A nanobody against a Pseudomonas DUF2846 domain-containing protein

The surface covered by this nanobody was a patch of β-strands and adjoining loops on a DUF2846 domain-containing protein from Pseudomonas, where threonines and charged side chains lay alongside a few hydrophobic ones. All structures here were computer models, and every effect on binding was predicted from them rather than measured.

Target sequence: MKRTVGLLALIGALHGCASVPMGDQATDNEMKRFGTIPDMSRIYIYRNETMGAAIKMTVTIDGRVIGATAANTYLVADVPAGPHTIGSDAENLTMLKVNTLPGKNIYVWQEVKMGFGYARSQLHLVPEAEGKEGVLETKLASSL

Starting nanobody sequence: EVQLVESGGGLVQAGGSLRLSCVASGIGSSSYLMAWYRQPPGNERDWVATIAYGETYYADSVKGRFTVSRDNAKNTLYLQMNSLEPEDTATYYCWDNKNQIWGQGTLVTVSS

Folding the sequences together gives this model.
């Protein structure tokens, strides 16, 4: 009974995590040290909501698909410093333009908005302290 | 249940052209966001081009030479490859974002 209930509960607990491919734990740990790369910018894109657990949203940077997020996941990408366009694809493509600086990480909150019969997202550039806290609440999804 | 099948690969001389096709079939719909990737021999899979809601995006290495397009009536994604170089030799894969699936790939070999 306990093992069967625990197995069902574990399967249920993994339901949101099973909606996108997950990154390995070692990489998740390393990314959460929030290191910087000279002459590059590291972009963190995260979803730290519990609503919409089965909803996948694709993240693009400059047209390149980085991967997809589910509830309580994040993605990370390293880009040259300068202007970039971050996209979030749910039922429509929404975009955020950012201008990144060398050796600086940026943090983008992928807000999930539940509408009548649909889910949408909005992207927000957030202050570093807020972004780090949000990423720490989440787990790394696999990059494409 | 959507499946992707690439075709159009083959052997071509440097400077030549090829057009790849990726046909989406099965029950369900393909994504408004689709992409081409390629995997050179012995290397990792690299992004080539994306078409998303009518907008097109290209890797720097192919910009100006390759054109991605789609025919929604035929559920087909195309990659027109012009001015091919030996460095373009790779297996080319189609990606459907909605269904999170790859095709099986089509080999392009560019001889010098």
């Amino acid at each position: 009974m306990k093992r069967t209930v625990g197995l069902l509960a574990l399967i249920g607990a993994l339901h949101g995590c099973a909606s996108v491919p997950m990154g390995d734990q070692a990489t998740d740990n390393e990314m959460k040290r929030f290191g910087t790369i000279p002459d590059m910018s590291r972009i963190y894109i995260y979803r730290n909501e519990t609503m919409g657990a089965a909803i996948k949203m694709t993240v693009t940077i400059d047209g390149r698909v980085i991967g997809a997020t589910a509830a309580n996941t994040y993605l990370v990408a390293d880009v040259p410093a300068g202007p970039h366009t971050i996209g979030s694809d749910a039922e429509n493509l929404t975009m955020l333009k950012v201008n990144t600086l060398p050796g600086k990480n940026i943090y983008v909150w992928q807000e999930v908005k539940m509408g009548f019969g649909y889910a949408r997202s909005q992207l927000h550039l957030v202050p570093e302290a807020e972004g780090k806290e949000g990423v720490l609440e989440t787990k790394l999804a696999s990059s494409l | 249940e959507v499946q992707l099948v690439e075709s159009g690969g083959g052997l071509v001389q440097a400077g030549g052209s090829l057009r790849l096709s990726c046909v989406a079939s099965g029950i369900g719909s393909s994504s408004y966001l689709m992409a081409w990737y390629r995997q050179p021999p012995g290397n990792e899979r690299d992004w080539v081009a994306t078409i998303a809601y009518g907008e097109t995006y290209y890797a720097d290495s192919v910009k100006g030479r390759f054109t991605v397009s789609r025919d929604n009536a035929k559920n087909t994604l195309y990659l027109q490859m012009n001015s091919l170089e030996p460095e373009d030799t790779a297996t080319y894969y189609c990606w459907d974002n909605k269904n999170q699936i790859w095709g099986q790939g089509t080999l392009v070999t560019v001889s010098s």

Numbering runs sequentially along each chain and follows no antibody scheme. In the starting model, the binder's CDR2 lay across two target loops: Y53 reached target D89, N92 and L93, while T50 hydrogen-bonded to the backbone of target G63 and Y57 rested against D62 and G63. Binder L33 in CDR1 also met D89, and N97 in CDR3 hydrogen-bonded to target T58. Among the binder's tryptophans, W47 covered target G63 and R64, and W95 and W102 touched target L144. Each candidate was compared with the parent sequence, meaning the best design up to that point.

The first candidate combined Y53H and Y57R in CDR2, and predicted binding was far weaker. Y53 had hydrogen-bonded to target D89, and Y57 had covered the target loop at D62 and G63. With both replaced, the nanobody could not be placed reliably, and neither substitution could be blamed separately.

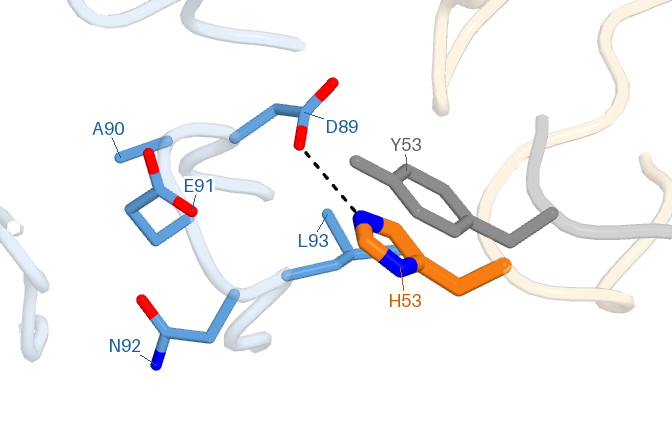
Y53H is shown near target D89, N92 and L93, with the old side chain in gray, the new one in orange and target residues in blue. Each close-up shows one of several predicted models, with close polar atoms joined by dashes; only those that persist from model to model count as bonds in the text.

Pairing L33I with Y53P was predicted to impair binding severely. Both original residues had contacted target D89, and no dependable binding geometry emerged without them. Proline cannot donate a hydrogen bond and restricts the backbone, which may have hurt CDR2, although the isoleucine could also have contributed.

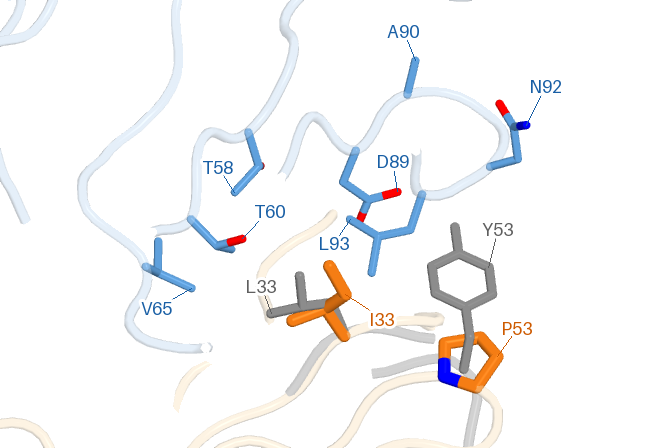
L33I and Y53P are laid onto the parent's pose, near target T58, V65, D89 and L93.

With Y57L alone, predicted binding was much weaker. The tyrosine had lain against target D62 and G63, whereas the leucine variant had no well-defined position. Glycine leaves the backbone exposed, and a flat ring probably covers such a surface better than a branched chain does.

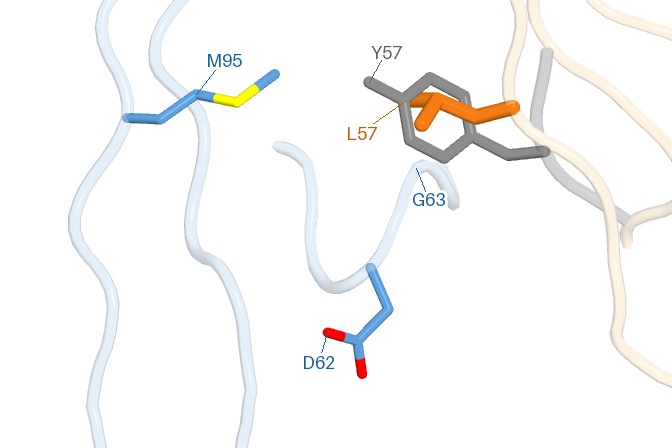
Y57L is shown beside target D62, G63 and M95.

Y57K, at the same CDR2 position, was predicted to impair binding greatly. Lysine might in principle have paired with target D62, but the model was too uncertain to support that. A complementary charge was apparently no replacement for the ring's packing.

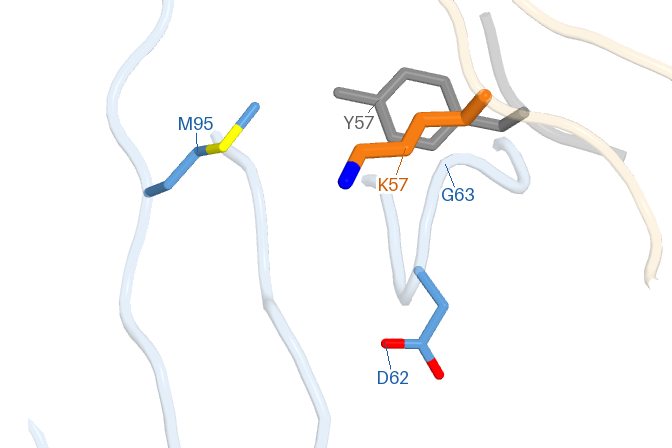
Y57K is shown with target D62, G63 and M95.

In CDR1, L33N made predicted binding weaker. Leucine had leaned against target D89, and the asparagine variant could not be positioned with confidence. A polar amide of similar size may have been a poor substitute for that nonpolar contact.

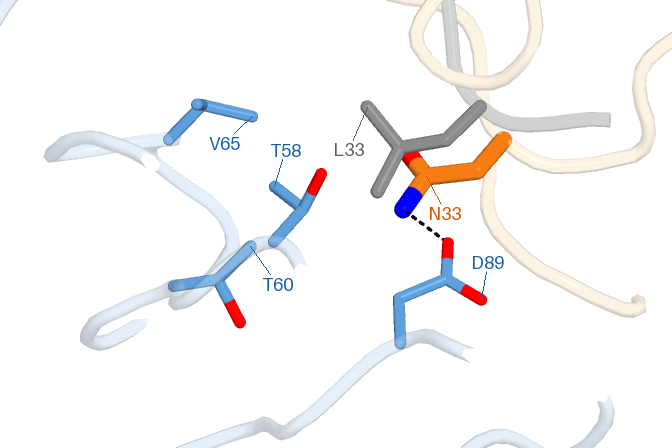
L33N is shown among target T58, T60, V65 and D89.

The Y57I candidate had far weaker predicted binding. No trustworthy arrangement replaced the tyrosine's contacts with target D62 and G63. Taken with the leucine result, this suggested that hydrophobicity alone was insufficient here.

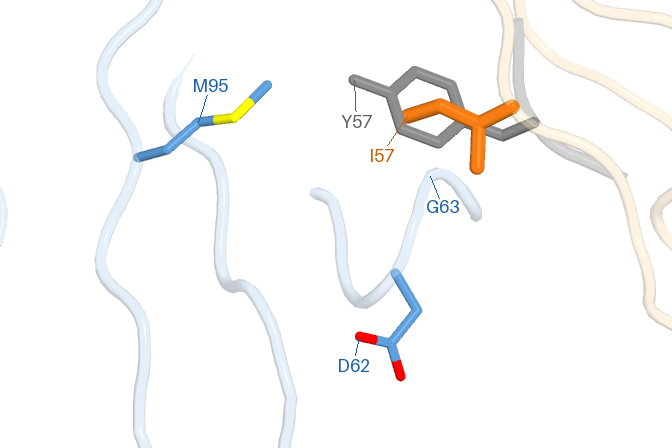
Y57I is shown next to target D62, G63 and M95.

In CDR3, N97W was predicted to impair binding sharply. Asparagine had sat against target T58 and hydrogen-bonded to it, while tryptophan left the complex poorly defined. The indole may have been too large for this polar spot.

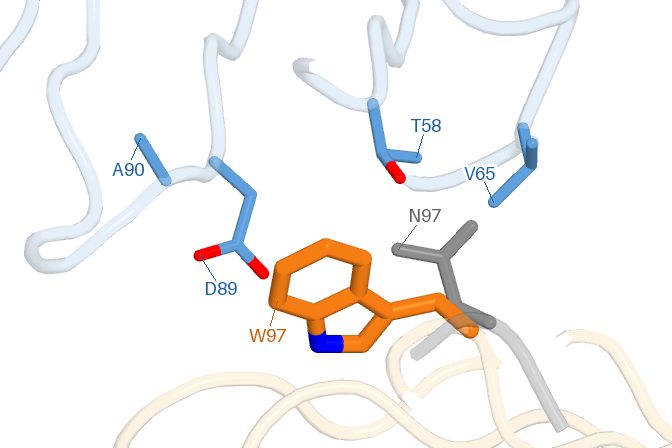
N97W is shown near target T58, V65, D89 and A90.

When L33A and Y53T were introduced together, predicted binding was much weaker. Both shortened side chains that had reached target D89, and the nanobody's placement became unreliable. Lost packing and a lost hydrogen bond were plausible causes, but their shares could not be separated.

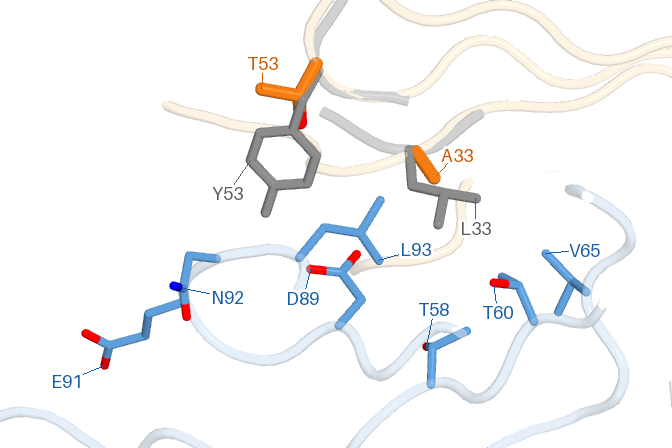
L33A and Y53T are superimposed on the parent's pose, near target V65, D89, N92 and L93.

Y53F was predicted to impair binding severely, although it removed only a hydroxyl. The ring that had met target N92 and L93 remained, yet no convincing complex formed in the model. This pointed to the hydrogen bond with target D89 as an important anchor.

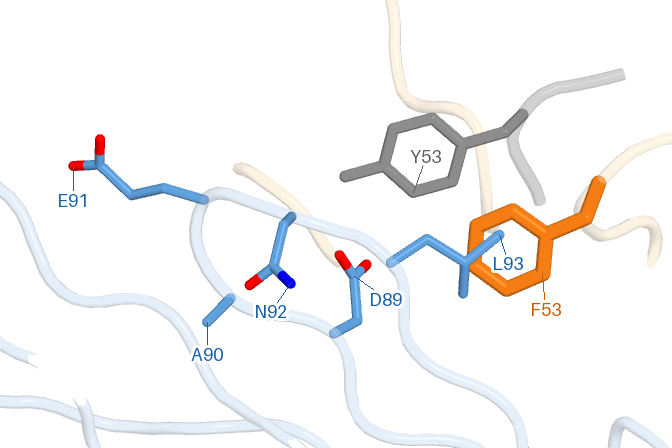
Y53F is shown beside target D89, N92 and L93.

Predicted binding was far weaker with N97F. Phenylalanine could not reproduce the asparagine's hydrogen bond to target T58, and its own contacts remained uncertain. As with tryptophan, a bulky ring seemed ill suited to the place of a small amide.

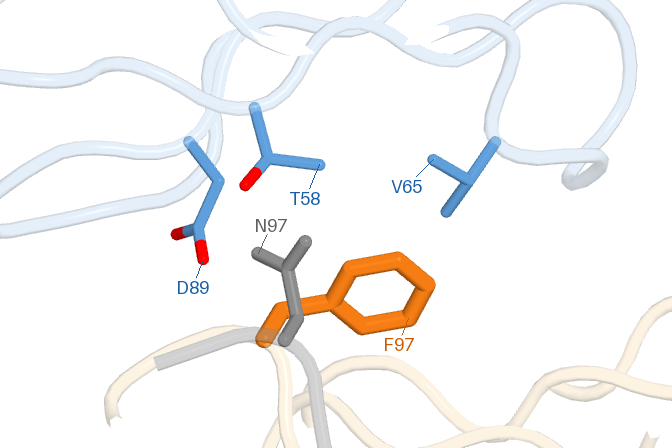
N97F is shown with target T58, V65 and D89.

Y53W left predicted binding about the same. Tryptophan kept the hydrogen bond to target D89, presumably through its ring NH, and still lay against N92 and L93, while some packing moved from D89 to E91. That supported the value of a donor for D89, but the starting design remained the parent sequence.

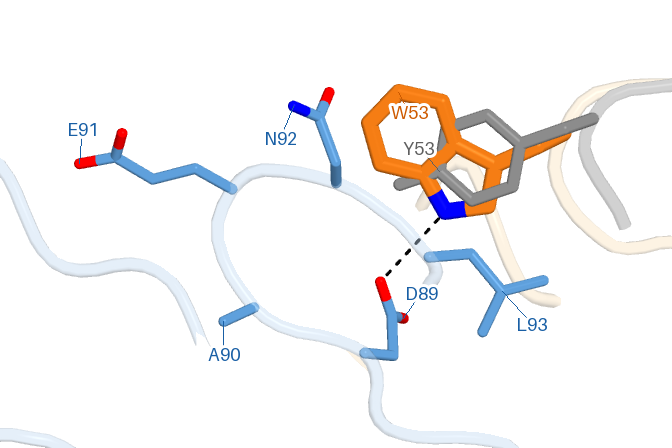
Y53W is shown near target D89, E91, N92 and L93.

The Y53V substitution made predicted binding much weaker. Valine offered no side-chain donor to replace the tyrosine's bond to target D89, and the nanobody found no clear position. The aspartate may have been left without an adequate partner.

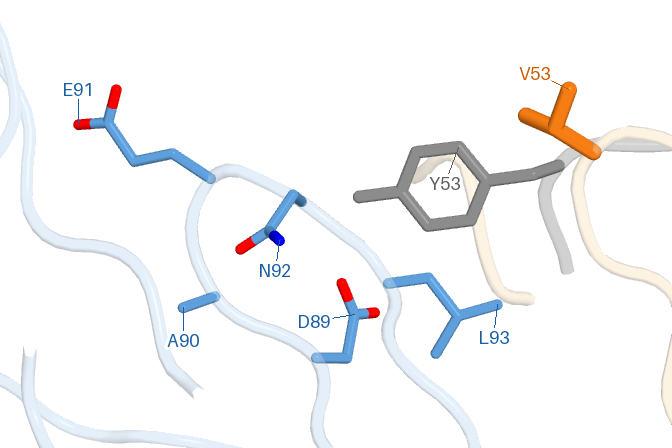
Y53V is shown alongside target D89, N92 and L93.

Together, Y57W in CDR2 and Q100E in CDR3 were predicted to improve binding. W57 kept the contacts with target D62 and G63 and extended to M95, and binder T50 now also rested against G63. Where Q100 had only grazed target K56 and T58, E100 formed a salt bridge with K56. The larger ring and the charge pair could both have helped, and this candidate did not distinguish them. It became the parent sequence.

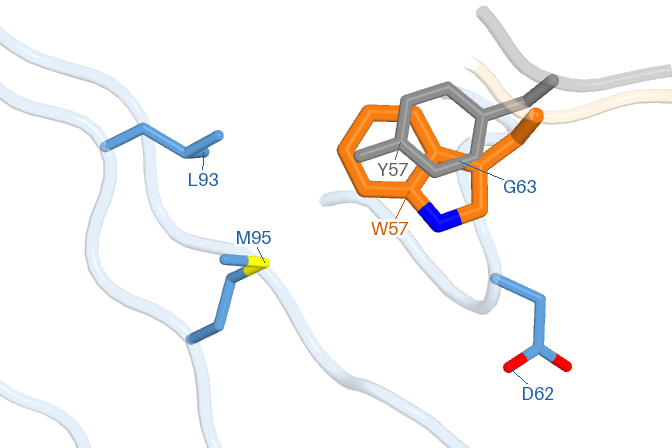
Y57W is shown with target D62, G63, L93 and M95.

Adding Y32H in CDR1 made predicted binding stronger. Neither tyrosine nor histidine touched the target consistently, so direct contacts did not explain the gain. Binder W57 newly reached target L93, which hinted at an indirect adjustment. H32 was carried forward in the parent sequence.

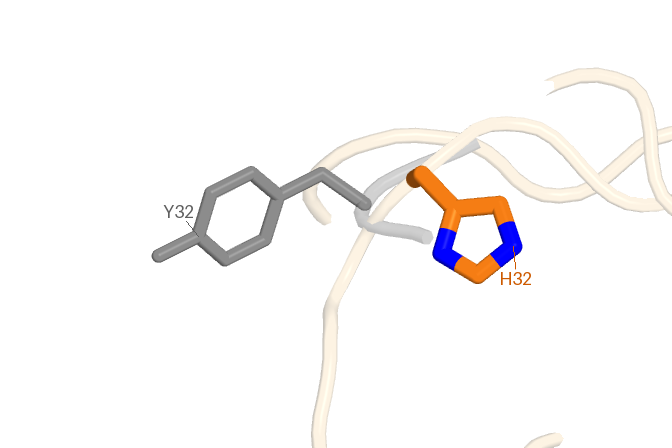
Y32H is shown with no target residue close enough to be drawn.

The combination of G28T and E100Q was predicted to impair binding. Position 28 in CDR1 made no lasting target contact with either residue, while the return to glutamine traded the K56 salt bridge for a glancing approach to target K56 and T58. Binder W102 gained a contact with target L144. The lost charge pair was the likelier cause, though an effect of G28T could not be excluded.

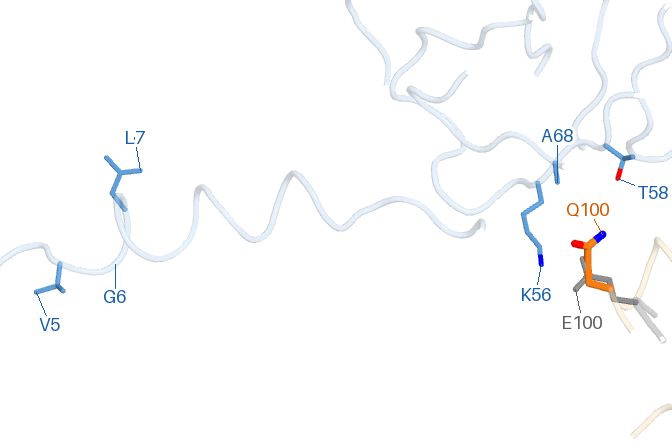
E100Q is shown near target K56, T58 and A68.

With E100Q on its own, predicted binding was again weaker. The salt bridge to target K56 disappeared, and binder W102 again met target L144 without making up the difference. This isolated the benefit of glutamate at position 100, most likely through its charge, and the parent sequence kept E100.

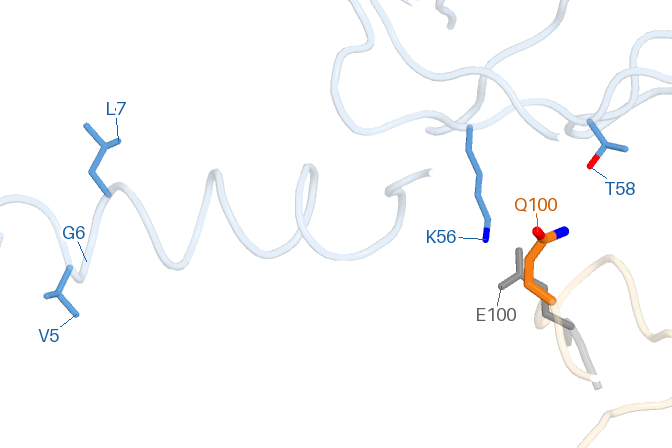
E100Q is shown beside target K56 and T58.

Y53G was predicted to improve binding, and it was kept. The tyrosine's hydrogen bond to target D89 was gone, and glycine only brushed L93. However, the nanobody shifted, and its H32 now hydrogen-bonded to D89 and lay against target N92 and L93. Binder L33 lost contact with target V65, as did binder W57 with target L93. Removing the ring seemed to let histidine take over the tyrosine's role. The earlier substitutions at position 53 had all been made alongside Y32, so glycine might not have helped in that setting.

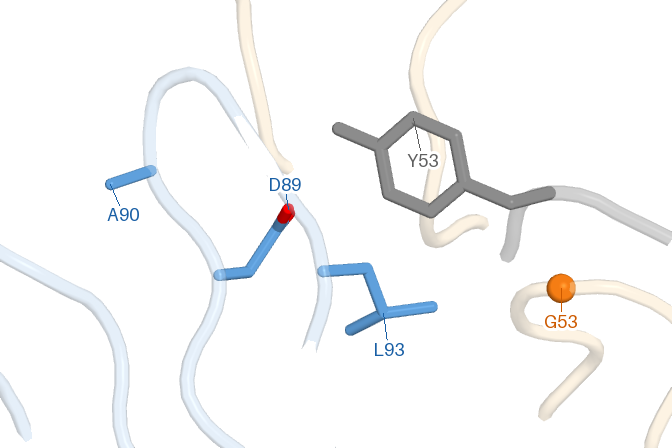
Y53G is shown with target D89, A90 and L93.

The best design overall carried Y32H, Y53G, Y57W and Q100E. Its predicted binding was far stronger than that of the starting nanobody, and its interface was modelled with confidence.

Final nanobody sequence: EVQLVESGGGLVQAGGSLRLSCVASGIGSSSHLMAWYRQPPGNERDWVATIAGGETWYADSVKGRFTVSRDNAKNTLYLQMNSLEPEDTATYYCWDNKNEIWGQGTLVTVSS

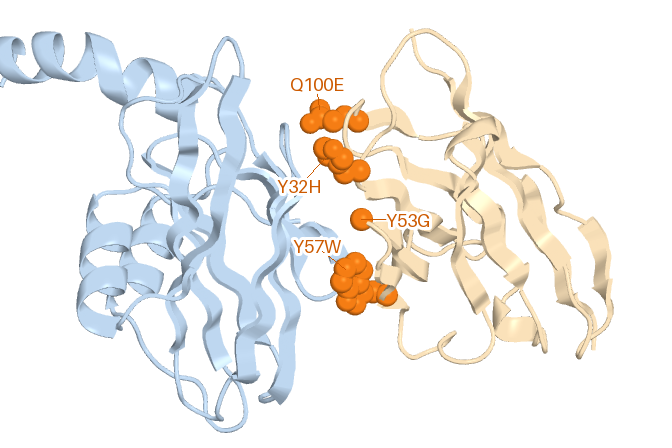
The whole final complex is shown with the target in pale blue, the binder in pale orange and the side chains that differ from the start as orange spheres.

For this target, the predictions favored a ring that could hydrogen-bond to D89 while lying against N92 and L93. Tyrosine or tryptophan at binder position 53 served, and the best arrangement used H32 with glycine at 53. They also favored a broad aromatic at binder position 57, where tryptophan finally covered target D62, G63, T85 and M95, although its advantage over tyrosine was never tested alone. In CDR3 they preferred a small polar N97, which ended up hydrogen-bonded to target T58 and D89, and an acidic E100 opposite target K56. Binder W47 and T50 held the region around target G63 but were never varied. The changes to avoid, on these predictions, were aliphatic or basic residues at 57, bulky aromatics at 97, asparagine at 33, loss of the charge at 100, and removal of the donor at 53 without another residue to take over at target D89.